The target is a DUF177 domain-containing protein from an Acholeplasmataceae bacterium.

Target sequence: MKWSLQQLHKHNGKPFSFSGTFNFEKEIENISDILGISEVEVEGIGRNVFEDDFKFDLHIRATLTLEDARTLEPVLYPLDLEVSEVFSTNPDNADAYFVEKNTIDLRPLVWECILLEKPMRIVKEEVTDN

Starting minibinder sequence: QSLSAAEAEAEREIADILLDAMKRRLNRLRRDRARRASSPEEERRAEQAYRRRLDSYYERRARIERTDFGDRDEADRALFMLQDFLRFLERQQ

Modelled complex:
Amino acid sequence: MKWSLQQLHKHNGKPFSFSGTFNFEKEIENISDILGISEVEVEGIGRNVFEDDFKFDLHIRATLTLEDARTLEPVLYPLDLEVSEVFSTNPDNADAYFVEKNTIDLRPLVWECILLEKPMRIVKEEVTDN
Amino acid sequence: QSLSAAEAEAEREIADILLDAMKRRLNRLRRDRARRASSPEEERRAEQAYRRRLDSYYERRARIERTDFGDRDEADRALFMLQDFLRFLERQQ
Repeated sequence: MKWSLQQLHKHNGKPFSFSGTFNFEKEIENISDILGISEVEVEGIGRNVFEDDFKFDLHIRATLTLEDARTLEPVLYPLDLEVSEVFSTNPDNADAYFVEKNTIDLRPLVWECILLEKPMRIVKEEVTDN
Repeated sequence: QSLSAAEAEAEREIADILLDAMKRRLNRLRRDRARRASSPEEERRAEQAYRRRLDSYYERRARIERTDFGDRDEADRALFMLQDFLRFLERQQ
């Protein structure tokens, strides 16, 4: 799920749909509380909304295997996310993802969404601040 | 508890990702509040709130810079702090 701006503009402003999967097994290798991740299924619609601004609406599904903070046992944590984000070539659009090298790649965005949704391994501040 | 060098680097990378998300969220909130302001007084209050939240962002960024990501408890507290602030910003929509 990676396009050049030229490829995206060929849709002439009409919405286009896409689907695919990402494998993030390498990304979790060194994250100690993530024991596993399924293939990450992505379905989405993209469209040009203004000049070189592109809006993406994504449906992201995956399952994490997390380490339970108390028992240390594996726990399945399903993810089912609806995400809407804009990519822009305009650096003044500070709340959009910046387009580098005239290419939009959804992989970093999808990884960020997973990390933001994952519960952090919680230790009470009284216990951890001692 | 200690993290390996590779684990510490991965946790630092997560912290950087969360910090970037905070900055985007702050910028969205500033823009949305500015659009909704209907008086100079509302504009001043919105800008003051943004400035306080931006100060909080820089404080957290500085704390990440001095966090020992080789120490698992310290790294966990740092990431929890970042996620907690992101959840706070999401509620401000």

Every structure and outcome discussed here is a computational prediction, not a measurement.

Problem. What happens when the binder takes the mutation N27V in helix 1?

Solution. The design ranks about the same, so the starting sequence remains the baseline. Binder Asn27 touches target Ala94 and Asp95 and hydrogen-bonds to the Ala94 backbone. Valine keeps the packing without the bond, suggesting that the bond contributes little.

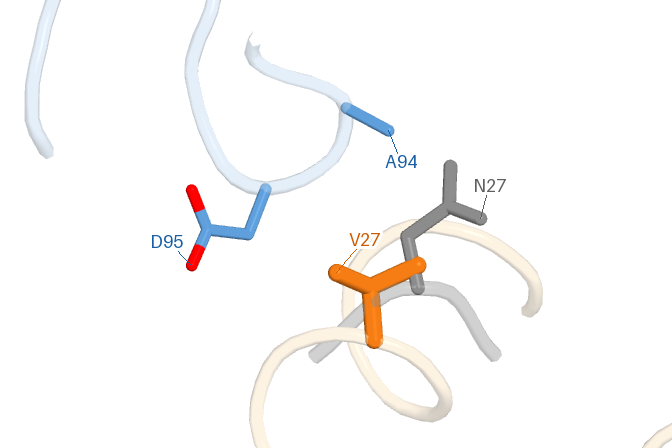
N27V, with the old side chain in gray, the new one in orange, and target Ala94 and Asp95 in blue. The close-ups each come from a single predicted structure, whose polar contacts are dashed; only those that persist from model to model count as bonds in the text.

Problem. How does E7Q/R87K, spanning helices 1 and 3, compare?

Solution. It ranks higher and becomes the baseline. Binder Gln7 rests against target Asn30 as glutamate did, while position 87 has no lasting target contact with either side chain. Removing a charge beside Asn30 may help, but neither mutation is tested alone.

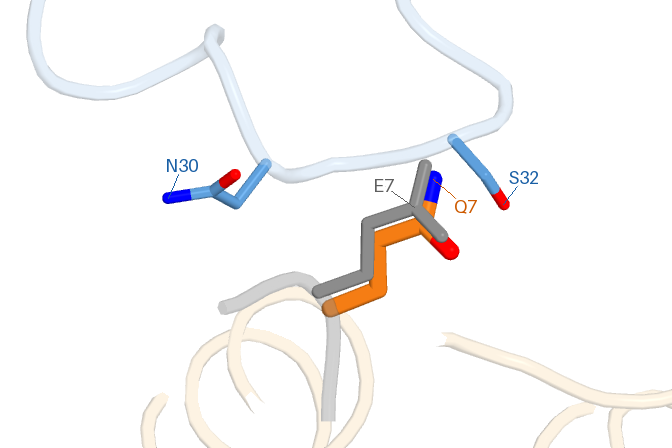
E7Q beside target Asn30 and Ser32.

Problem. What does A21V/R72V do?

Solution. The ranking hardly moves, and the baseline stays. Binder Val21 meets target Leu116 just as alanine did. In helix 3, replacing Arg72 removes a salt bridge to target Glu67 and most contact with target Arg121, but also a positive charge near that arginine. These effects may offset one another.

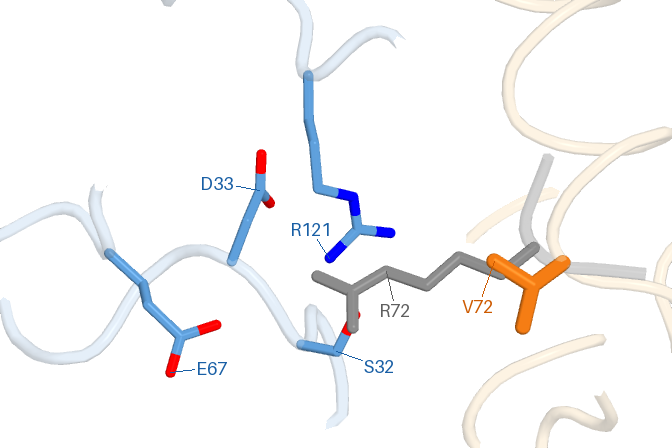
R72V with target Ser32, Asp33, Glu67 and Arg121.

Problem. Does Q1N, at the binder's N-terminus, make a difference?

Solution. No real change is predicted, and it is not kept. Neither amide holds a target contact from this loop. Elsewhere, binder Arg77 comes to touch target Val123, without evident benefit.

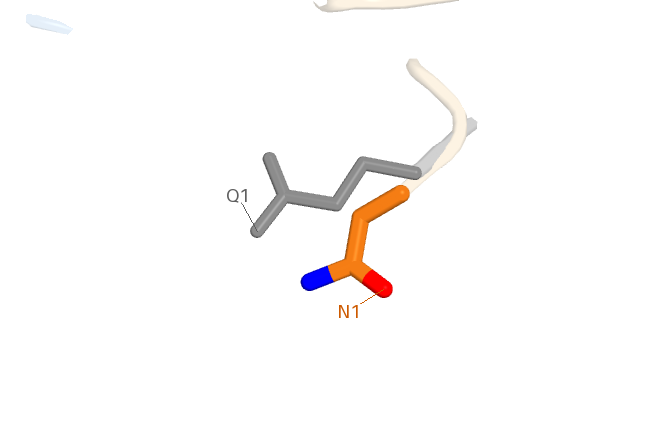
Q1N, with no target residue near enough to draw.

Problem. What should we expect from A6G/E11V in helix 1?

Solution. This is a predicted loss, and the pair is dropped. Glycine gives up most of binder Ala6's contact with target Asn30. Valine removes binder Glu11's negative charge near target Asp33 but finds no steady partner. Both new residues favor helices less than the old ones, which may contribute, though their effects cannot be separated.

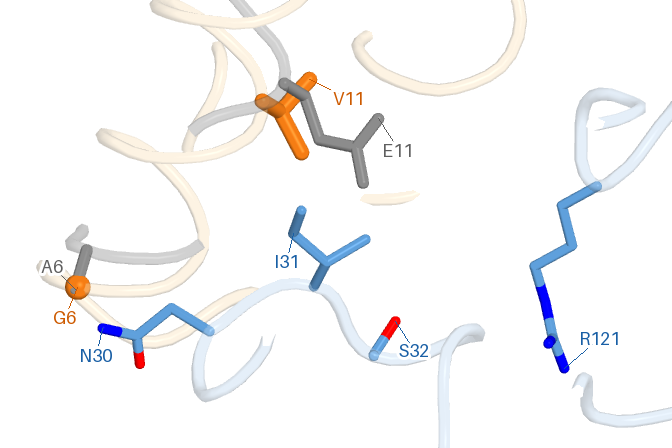
A6G/E11V with target Asn30, Ile31, Ser32 and Arg121.

Problem. How does reversing a charge in helix 3 with E74R affect the design?

Solution. It ranks level with the baseline and is set aside. Binder position 74 has no persistent target contact with either charge, which probably explains the indifference.

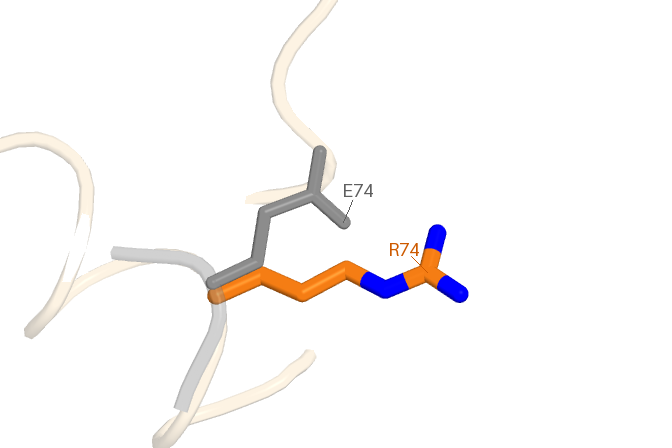
E74R, with no target residue within drawing range.

Problem. What follows from shortening a helix 3 side chain with L86A?

Solution. The mutation is predicted to boost binding and joins the baseline. Binder Leu86 lies against target Leu116, whereas alanine only grazes it. Meanwhile, binder Leu18 gains contact with target Leu115, and binder Ala21 with target Glu112. Less bulk here may let helix 1 settle more closely against the target's helix.

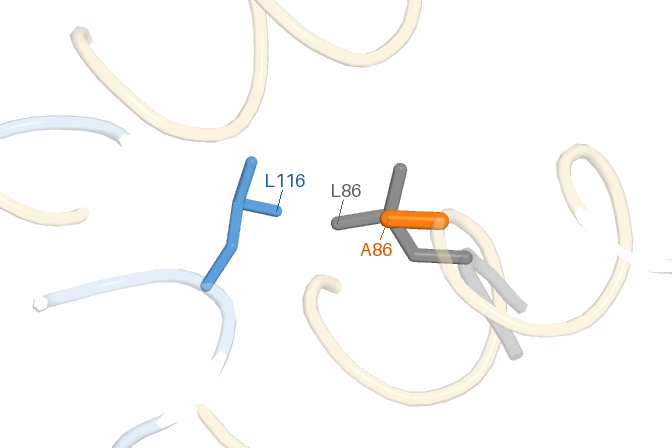
L86A next to target Leu116.

Problem. What does an aromatic ring in the N-terminal loop, L3F, bring?

Solution. The result is essentially a tie, so Leu3 stays. The ring makes fuller contact with target Ser32 than leucine does, and binder Asp76 gains a salt bridge to target Arg121. Added contacts do not necessarily raise a design's rank.

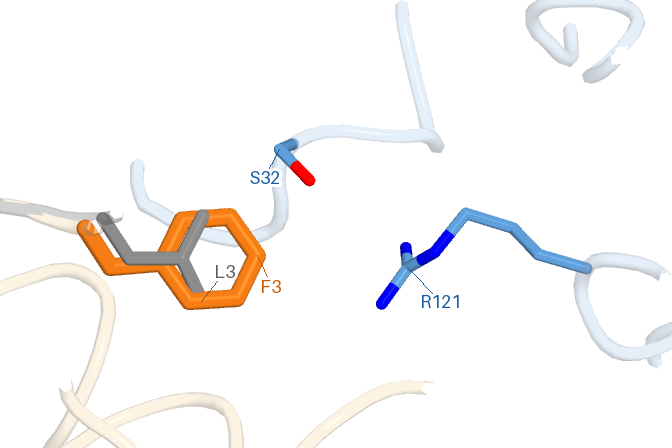
L3F near target Ser32 and Arg121.

Problem. How does L79A in helix 3 fare?

Solution. It is comparable by the score and is not adopted. Alanine scarcely reaches target Met120, which binder Leu79 leans on. Binder Phe80 also loses contact with target Met120 and Ile122, and binder Arg72 loses its bridge to target Glu67. These contacts appear dispensable here.

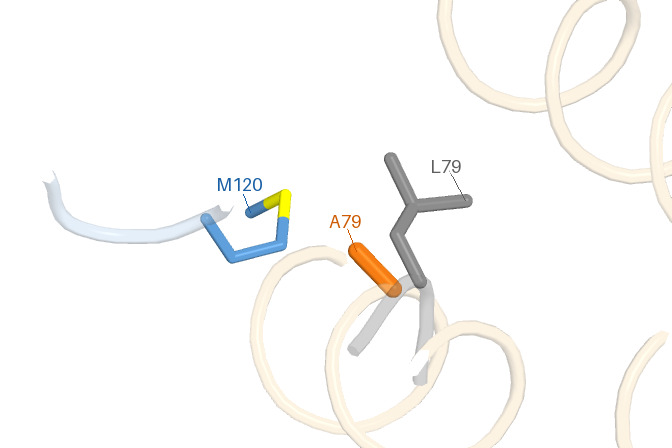
L79A beside target Met120.

Problem. Where does I17V/L18Y, in the middle of helix 1, rank?

Solution. It lands about even, leaving the baseline in place. Binder Val17 retains isoleucine's contacts with target Glu112 and Leu115. Binder Tyr18 keeps leucine's contacts with target Leu115 and Leu116, reaches Met120, and hydrogen-bonds to the Leu115 backbone. Elsewhere, binder Asp76 pairs with target Arg121 while binder Arg72 stops touching it, and binder Glu90 approaches the like-charged target Glu117. Benefits and costs may balance.

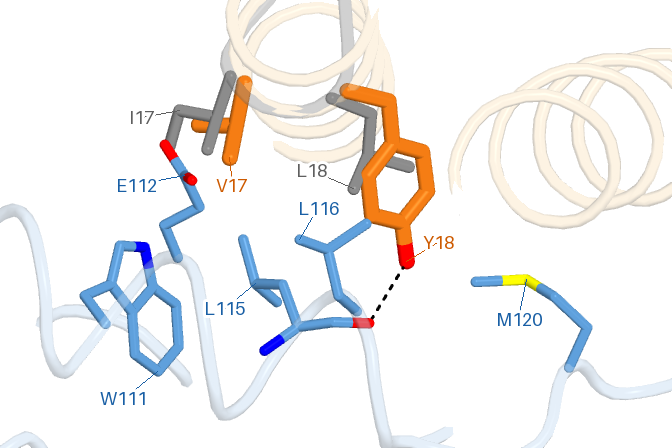
I17V/L18Y among target Trp111, Glu112, Leu115, Leu116 and Met120.

Problem. What comes of L3F/R28Q, pairing the loop mutation with one in helix 1?

Solution. The design is superior by the score, and both mutations carry forward. Binder Gln28 replaces arginine's salt bridge to target Glu85 with a hydrogen bond, keeps the bond to the target Asp95 backbone, and nestles against that residue. Binder Arg24 now forms a salt bridge with Glu85. Binder Phe3 only brushes target Ser32 and Arg121. Binder Glu11 no longer sits near target Asp33, and binder Arg72 loses its bridge to target Glu67 and its packing against Arg121.

Since L3F alone makes little difference on the same baseline, R28Q is the likelier cause, perhaps by leaving Glu85 available to Arg24.

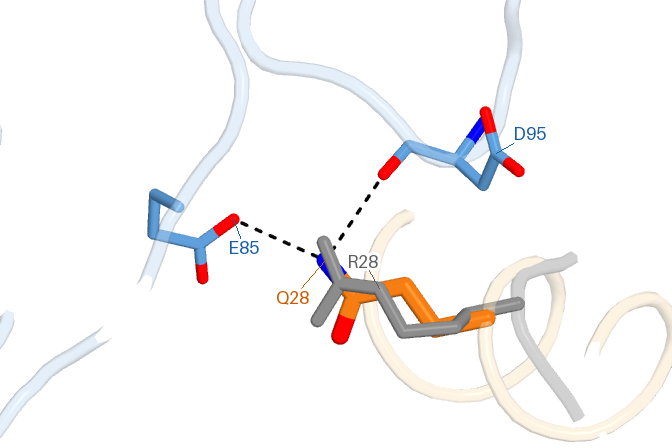
R28Q with target Glu85 and Asp95.

Problem. What is the effect of R24Y, one helical turn away?

Solution. This design is expected to be a much weaker binder and is discarded. Tyrosine still touches target Glu85, Asp95, Ala96 and Tyr97, and hydrogen-bonds to Glu85 and the Asp95 backbone. However, binder Arg24's salt bridges to target Glu85 and Glu112 vanish, and binder Asn27 and Gln28 lose their hold on Asp95. A new contact between binder Gln83 and target Pro119 does not compensate. This acidic patch seems to need the positive charge.

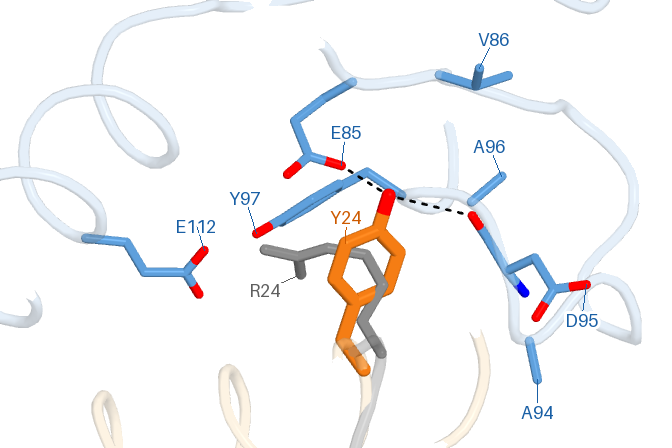
R24Y amid target Glu85, Asp95, Ala96, Tyr97 and Glu112.

Problem. How does the design respond to L18F/R72V?

Solution. It ranks far lower, and the baseline stands. Binder Phe18 keeps contact with target Leu116 but trades Leu115 for Met120. Along helix 1, Ile17, Ala21 and Arg24 lose their packing against target Leu115, Glu112 and Glu85, respectively. Binder Val72 removes the charge near target Arg121 and has no stable contact. The loosened helix suggests trouble at position 18, but either mutation could contribute.

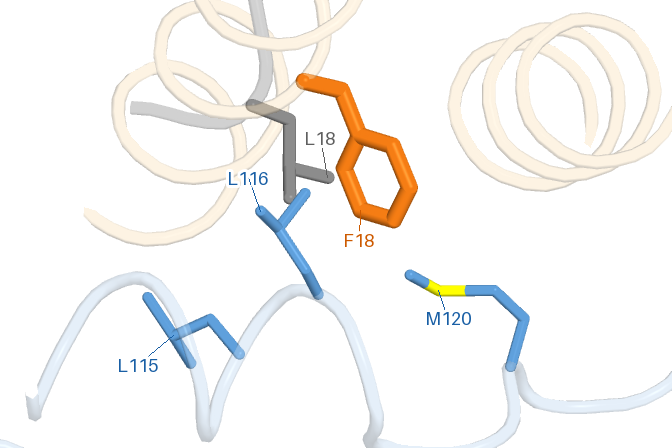
L18F with target Leu115, Leu116 and Met120.

Problem. What about two alanines in helix 3, D73A/F80A?

Solution. Predicted binding is about unchanged, and neither is retained. Binder position 73 has no steady target partner before or after. Removing binder Phe80's ring ends its contact with target Met120, which again looks expendable.

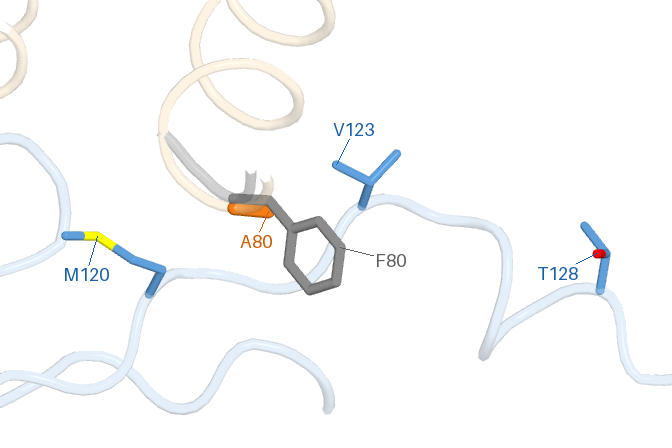
F80A with target Met120, Val123 and Thr128.

Problem. What does R72L do on its own?

Solution. It is predicted to diminish binding, so binder Arg72 stays. Leucine removes a like charge near target Arg121 and makes only glancing contact with it. The contacts do not explain the loss, and A21V/R72V is tolerated on an earlier baseline, so context or side-chain shape may matter.

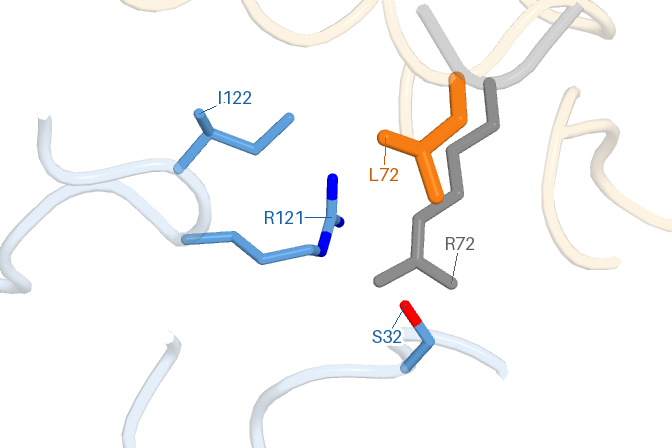
R72L near target Ser32, Arg121 and Ile122.

Problem. How does L18V/R25H in helix 1 turn out?

Solution. The predicted loss is large, and the pair is rejected. Binder Val18 touches target Met120 instead of Leu115 and Leu116, while position 25 makes no lasting contact either way. The binder shifts, and its Ile17, Ala21 and Arg24 lose the same packing as with L18F/R72V. Binder Phe3 and Glu11 gain contact with target Ser32, but Glu11 also nears the acidic target Asp33. Valine may be too short to seat the helix, though R25H could share responsibility.

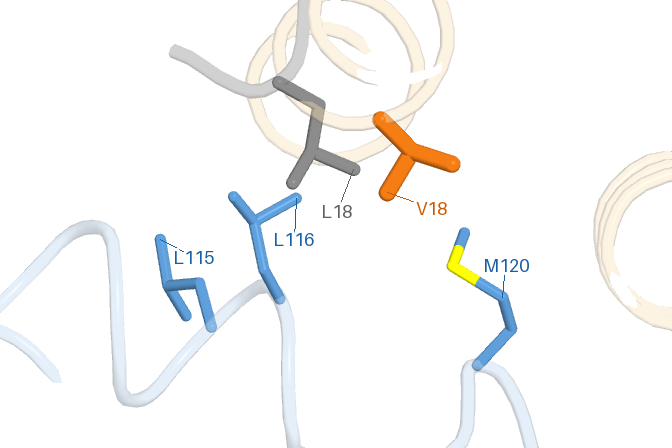
L18V with target Leu115, Leu116 and Met120.

Problem. What happens when Q7L swaps an amide for a hydrocarbon?

Solution. The design is far inferior by the score, and binder Gln7 is kept. Leucine still touches target Asn30, yet binder Arg24 loses packing against target Glu85, and binder Gln83 loses its hydrogen bond to the target Lys118 backbone. A polar neighbor may suit Asn30 better, although the local contact alone does not explain so large a drop.

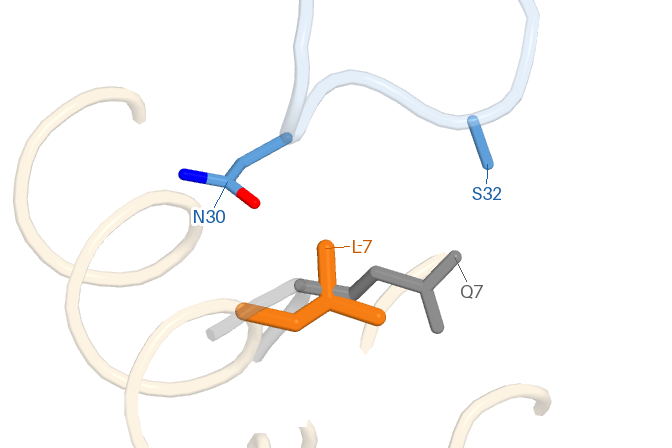
Q7L beside target Asn30 and Ser32.

The best design overall carries L3F/E7Q/R28Q/L86A/R87K. It ranks far higher than the start, and its interface is predicted with confidence.

Final sequence: QSFSAAQAEAEREIADILLDAMKRRLNQLRRDRARRASSPEEERRAEQAYRRRLDSYYERRARIERTDFGDRDEADRALFMLQDFAKFLERQQ

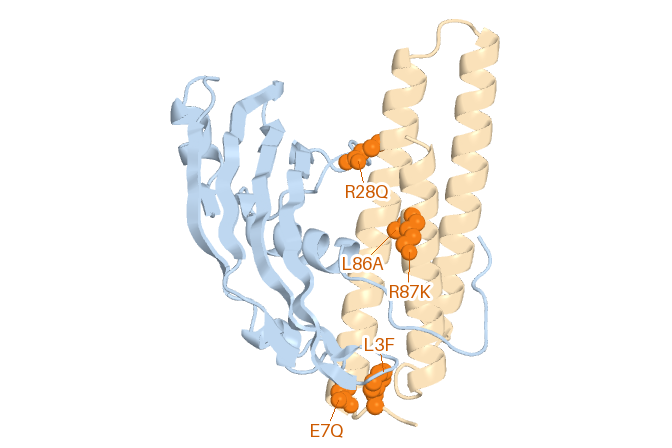
The final complex, with the target in pale blue, the binder in pale orange, and side chains that differ from the start as orange spheres.

For this target, the predictions favor an interface carried mainly by binder helix 1. At its center, nonpolar Ile14, Ile17, Leu18 and Ala21 cover target Ile31, Glu112, Leu115 and Leu116. Position 18 appears to need a side chain that reaches both target leucines, as leucine and tyrosine do. Designs with phenylalanine or valine there, each alongside another mutation, lose Leu115 and rank far lower.

Polar residues are favored on either side of that center. Binder Arg24 bridges target Glu85 and Glu112, with neutral Gln28 hydrogen-bonding nearby and Arg31 pairing with target Asp95. Toward the N-terminus, binder Gln7 offers a neutral amide to target Asn30, flanked by Ala6 and Ala10. On helix 3, the predictions favor a small residue at position 86 and keeping Arg72. Binder Gln83 bonds to the target Lys118 backbone, and binder Asp76 and Glu11 pair with target Arg121, while either Leu79 or Phe80 can be trimmed.

The predictions argue against replacing the binder's charge at position 24 with an aromatic ring, placing leucine at 7 or 72, combining A6G/E11V, or loosening the middle of helix 1 from the target's leucines.